Mutating an antibody Fv against a Chloroflexota BON domain protein

The target is a BON domain-containing protein from Chloroflexota, possibly just one domain of it: MTMFEKEIKLLVMAALRDNPDTCTQPIRVQVRGRNIMLSGLVANENVILEAIISVESVSEFLNVYSRLMVREAEATPAYRNMTATAAV

The starting Fv, numbered sequentially along each chain: VH: EVKLVESGGGLVKPGGSLKLSCAASGFTVKSYQISWVRQTPEKRLEWVATITRSGLVKYSLDSVKGRFTFFRDNARNTLYLQMSSLRSEDTAMYFCSRGNKDGWLEYWGQGTLVTVSS VL: DVLMTQTPLSLPVGLGDQASISCRSSQSLLRRNGYNYLEWYLQKPGQSPKLLIYKASNRASGVPDRFSGSGSGTDFTLKISRVEAEDLGVYYCFQYYSSSGTFGGGTKLEIK

All structures and binding outcomes here are computed predictions, not measurements.

The first variant combines VH R53K with VL L30V, and strengthens the predicted association relative to the starting design. In CDR-H2, arginine hydrogen bonds to the backbone of target E56, S59 and L62. Lysine keeps the main-chain bond to E56 and bonds to the backbone of E60 and L62, so either cation can serve this patch, presumably through its carbonyls. VL 30 has no steady contact before or after. Neither mutation can be credited alone, and both enter the working design.

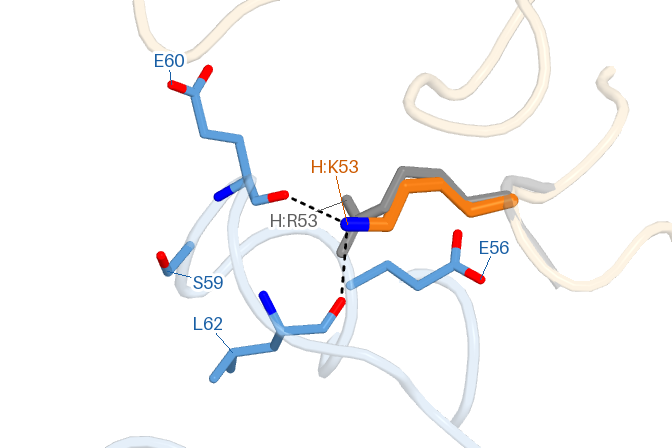
VH R53K beside target E56, S59, E60 and L62, with the old side chain gray, the new one orange and target residues blue. Each close-up shows one of several predicted models, with close polar atoms joined by dashes; a bond that most other predictions lack is treated as absent in the text.

For VH Q33Y with VH K53Y, the computed outcome is a loss. VH Y33 still bonds to target E56 but drops glutamine's bond to the I53 backbone. VH Y53 lies against target E56 and E60 with none of lysine's hydrogen bonds. The pose shifts, and VH T52 and W104 lose their hold on target I52 and I53. The rings may be too bulky for these polar sites.

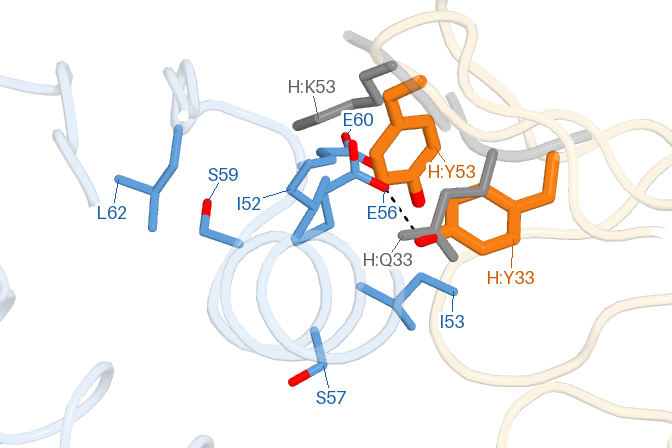
VH K53Y and Q33Y near target I52, I53, E56 and E60.

With VL R31K applied, predicted binding is sharply reduced, and the model cannot place the Fv reliably. The CDR-L1 arginine rests against target N19 and P20. Lysine keeps the charge, so my inference is that the flat guanidinium group or the extra reach matters in this setting.

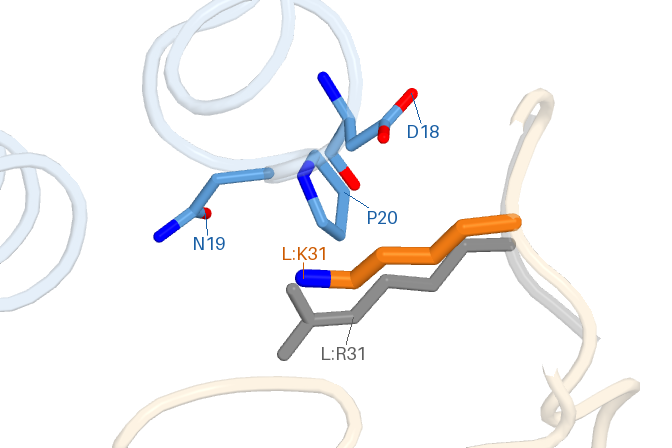
VL R31K beside target D18, N19 and P20.

The VL Y96W plus S99L variant's expected affinity is much lower than the working design's, again with no trustworthy pose. In CDR-L3, Y96 only grazes target I53, while S99 sits against target E50. A leucine beside that carboxylate could be unfavorable, or tryptophan could crowd the loop.

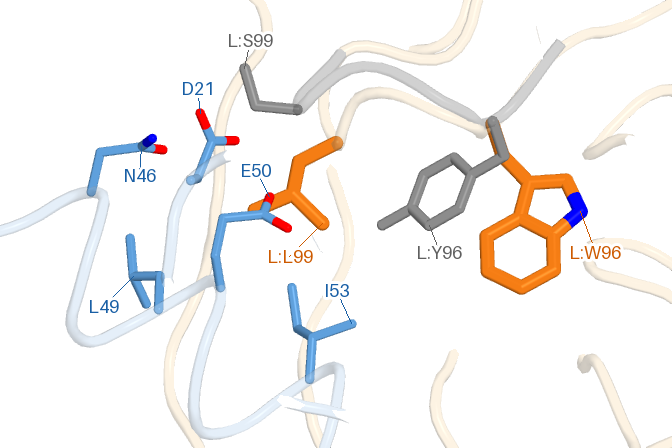
VL S99L and Y96W, overlaid on the earlier pose, near target E50 and I53.

With VH T52V, VH L56S and VL R32E in place, the target is predicted to be engaged far worse, and the docking becomes uncertain. VH T52 contacts target I52, and VH L56 covers L49 and I52, so serine would give up hydrophobic cover on that helix. VL R32 brushes target R17 and D18, where glutamate might be repelled by the aspartate. Any of the three could be responsible.

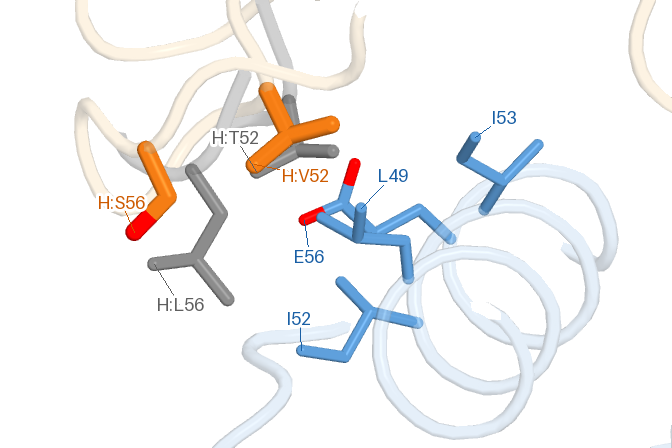
VH T52V and L56S, overlaid on the earlier pose, near target L49, I52 and I53.

VH Q33L together with VL Y97V weakens the modelled association. Leucine cannot make glutamine's hydrogen bonds to target E56 and the I53 backbone, and only skims the helix. Valine loses the tyrosine ring's contact with target P20. New contacts elsewhere, including a bond from VL S98 to target D21, apparently do not compensate.

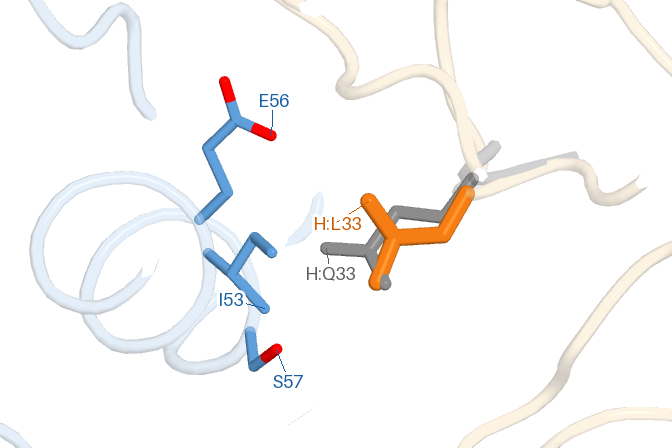
VH Q33L near target I53, E56 and S57, with the old binder overlaid on the new pose.

The predicted outcome of VL Y96H alone is a loss. Tyrosine's faint contact with target I53 disappears, and the neighbors rearrange around I53: VH Q33 loses its backbone bond and VH W104 its packing, while VH T52 and VL S99 move in. The effect is probably indirect, and the contacts do not fully explain it.

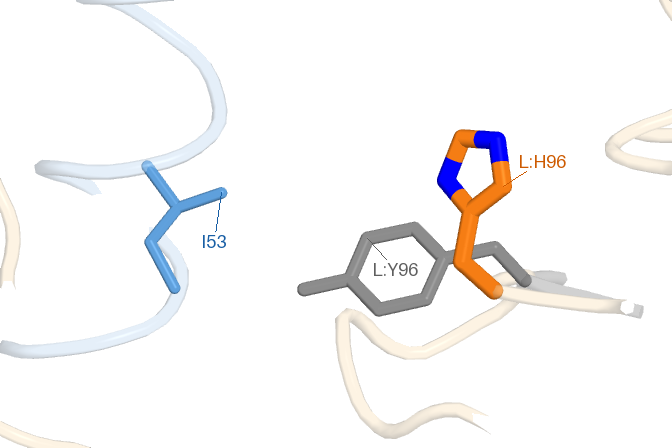
VL Y96H beside target I53.

With VH Y32R, VH Q33N and VL R31M applied, binding is predicted to fall steeply, with no dependable pose. VH Y32 is only just in reach of target E60. Asparagine may be too short for VH Q33's bonds to target I53 and E56, and methionine removes the guanidinium beside target N19 and P20. These effects cannot be separated.

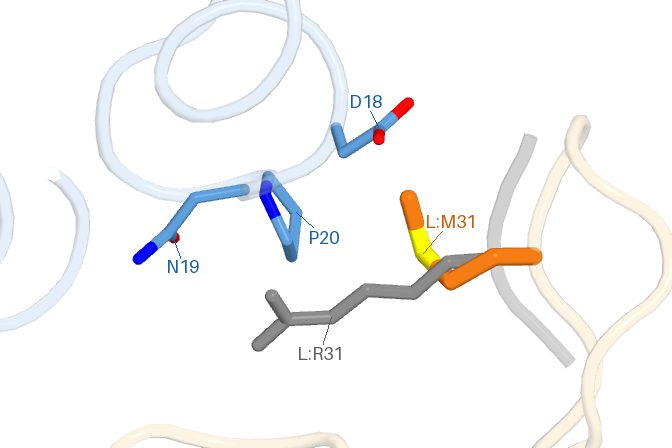
VL R31M, overlaid on the earlier pose, near target D18, N19 and P20.

The VL S98R variant's affinity is predicted to be higher. Serine has no steady contact, whereas arginine extends from CDR-L3 to lie against target P20 and D21 and form a salt bridge with D21. Pairing that acid is the likely source of the gain. VH S54 also picks up a bond to the target V64 backbone. VH Q33 and W104 lose the same I53 contacts as with VL Y96H, so those look expendable. VL S98R joins the working design.

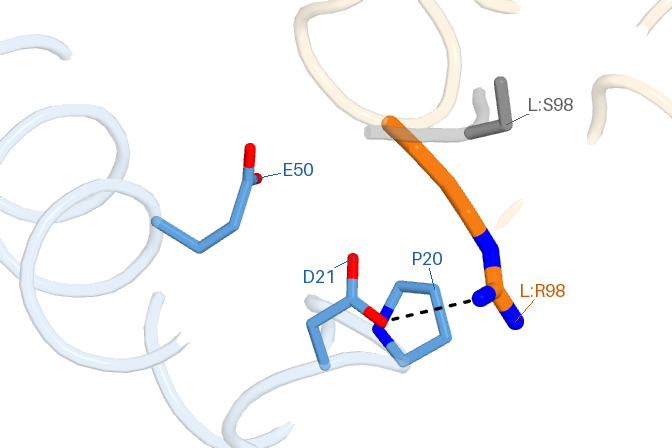
VL S98R near target P20, D21 and E50.

With VH K53R and V57P in place, the target is engaged about as well in the model. Arginine adds bonds to the backbone of target E56, S59 and L62, and VH 57 hardly reaches target L49 as valine or proline. Other contacts trade off: VL N33 gains a bond to target D18, for instance, while VH S54 loses bonds to E56 and V64. Neither mutation is kept.

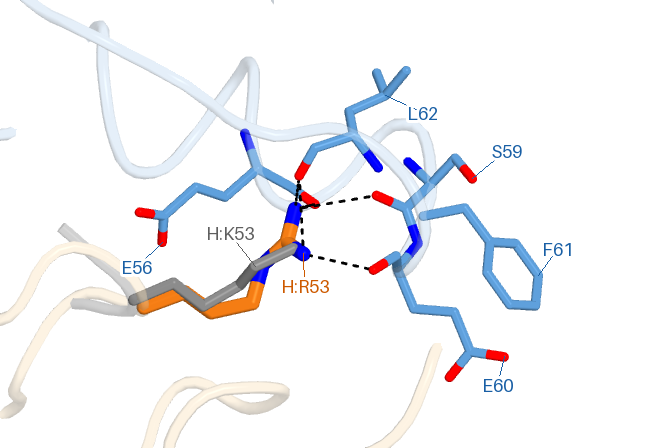
VH K53R beside target E56, S59, E60 and L62.

Combining VH S31N, VH K53R and VL R31K greatly weakens the predicted association. VH 31 makes no steady contact either way, and VH R53 forms its usual backbone bonds. VL K31 keeps target P20 but loses N19, and VH S54 lets go of the target V64 backbone. I suspect VL R31K, given its result alone, although these contact changes are small for such a drop.

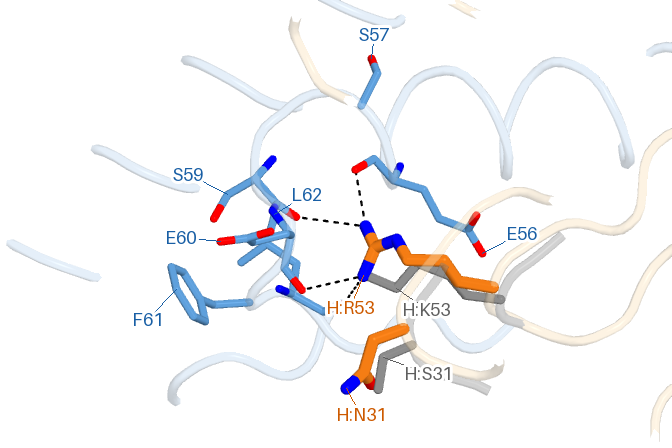
VH K53R and S31N near target E56, S59, E60 and L62.

For VH K53S with VH K58Y, the computed outcome is a large loss, and no pose is convincing. Serine is probably too short to reach the target E60 backbone. VH K58 bonds to target N46, lies along L49 and forms a salt bridge with E50, which tyrosine cannot do. Losing both cations plausibly unmoors CDR-H2 from this acidic surface.

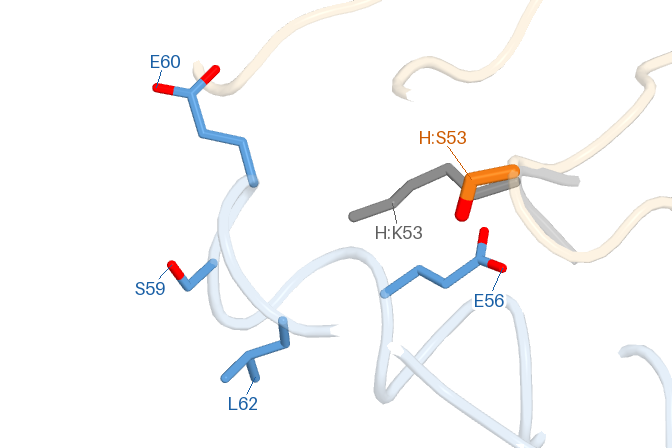
VH K53S, overlaid on the earlier pose, near target E56, S59, E60 and L62.

With VH L56T, VH K58P and VL R98H applied, expected binding is greatly reduced and the Fv's placement is unresolved. Threonine offers less hydrophobic surface to target L49 and I52, proline cannot pair with E50, and a shorter, mostly neutral histidine is a poor substitute for arginine at D21. With both salt bridges at stake, no single cause stands out.

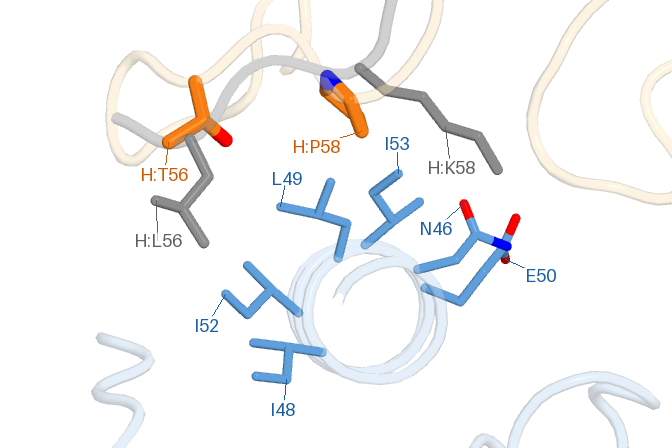
VH K58P and L56T near target N46, L49, E50 and I52.

The variant with VH V29F, S31N and K53R has a higher predicted affinity than the working design. VH N31 now bonds to the target E60 backbone, and VH Y32 both packs and bonds with E60. VH R53 bonds to the backbone of target E56, S59 and L62, and VH Q33 regains its I53 bond, though VH S54 loses its bonds to E56. VH 29 has no steady contact before or after, but phenylalanine may reshape CDR-H1, since N31 made no such bond alongside V29. All three mutations are carried forward.

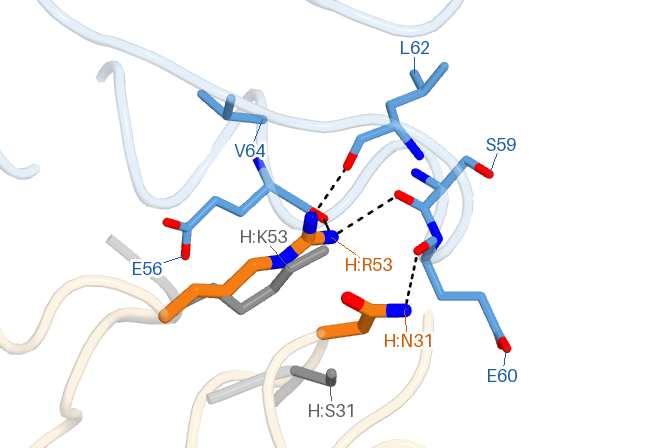
VH K53R and S31N near target E56, S59, E60, L62 and V64.

With VL Y97F and R98N in place, the modelled engagement is far worse. Phenylalanine still rests on target P20, but asparagine loses arginine's packing and salt bridge, only brushing target D21 and E50. That points to VL 98, in line with the gain from S98R, though the missing tyrosine hydroxyl is not tested separately.

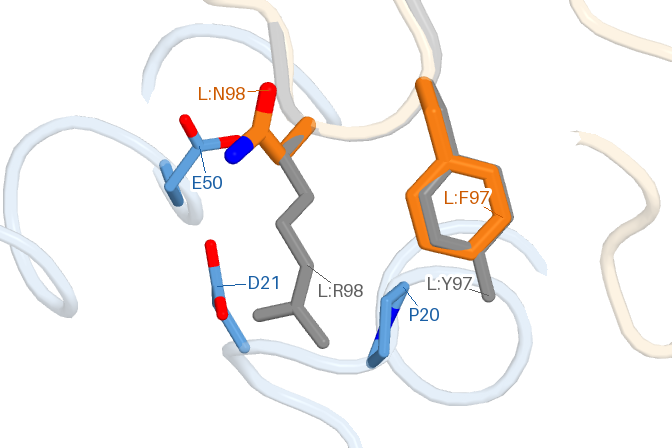
VL R98N and Y97F near target P20, D21 and E50.

VH V57P, VL R31K and VL Y96G together leave the predicted association essentially unchanged. VH 57 stays at the edge of target L49, VL 96 has no steady contact either way, and VL K31 moves from target N19 and P20 to D18. VH K58 gains packing on target L49 and E50. This may offset the lysine swap, whose cost seems to depend on context. None of the three is kept.

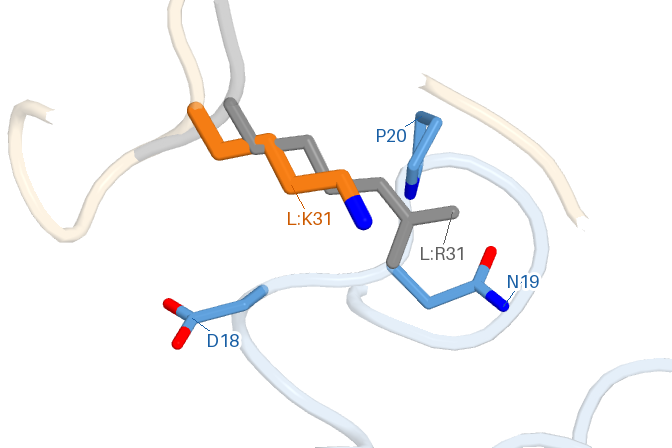
VL R31K beside target D18, N19 and P20.

The best design overall carries VH V29F, VH S31N, VL L30V and VL S98R, with VH 53 back to arginine. It has a confidently modelled interface and is predicted to bind far better than the start: VH: EVKLVESGGGLVKPGGSLKLSCAASGFTFKNYQISWVRQTPEKRLEWVATITRSGLVKYSLDSVKGRFTFFRDNARNTLYLQMSSLRSEDTAMYFCSRGNKDGWLEYWGQGTLVTVSS VL: DVLMTQTPLSLPVGLGDQASISCRSSQSLVRRNGYNYLEWYLQKPGQSPKLLIYKASNRASGVPDRFSGSGSGTDFTLKISRVEAEDLGVYYCFQYYRSSGTFGGGTKLEIK

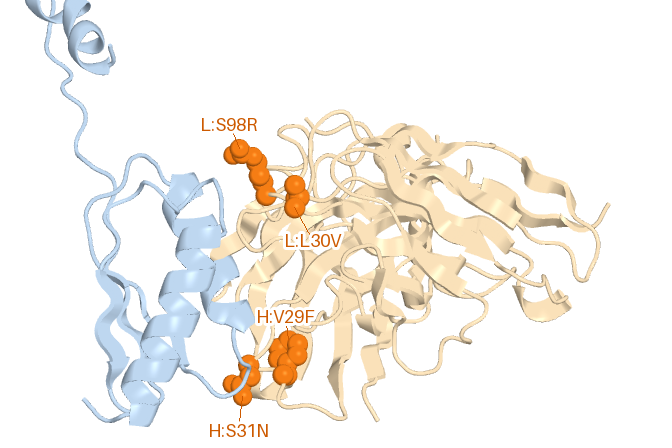
The final complex, with the target pale blue, the binder pale orange and side chains that differ from the start as orange spheres.

The predictions favor long, positive side chains around this target's acidic patches: arginine at VL 98 for D21, lysine at VH 58 for E50 and N46, and arginine or lysine at VH 53 for the backbone from E56 to L62. They also favor hydrogen bonding from VH Q33 to target E56, and from VH N31 and Y32 to target E60, with phenylalanine at VH 29 as possible support.

The target's hydrophobic L49, I52 and I53 are covered by VH L56, T52 and W104 respectively. Its N19 and P20 loop suits an aromatic ring at VL 97 and, most dependably, arginine at VL 31, while a small polar residue at VL 99 suits E50. The changes to avoid are neutralizing the cations, shrinking VH L56, replacing VH Q33, and putting histidine or tryptophan at VL 96, bearing in mind that most of those warnings come from variants with several mutations.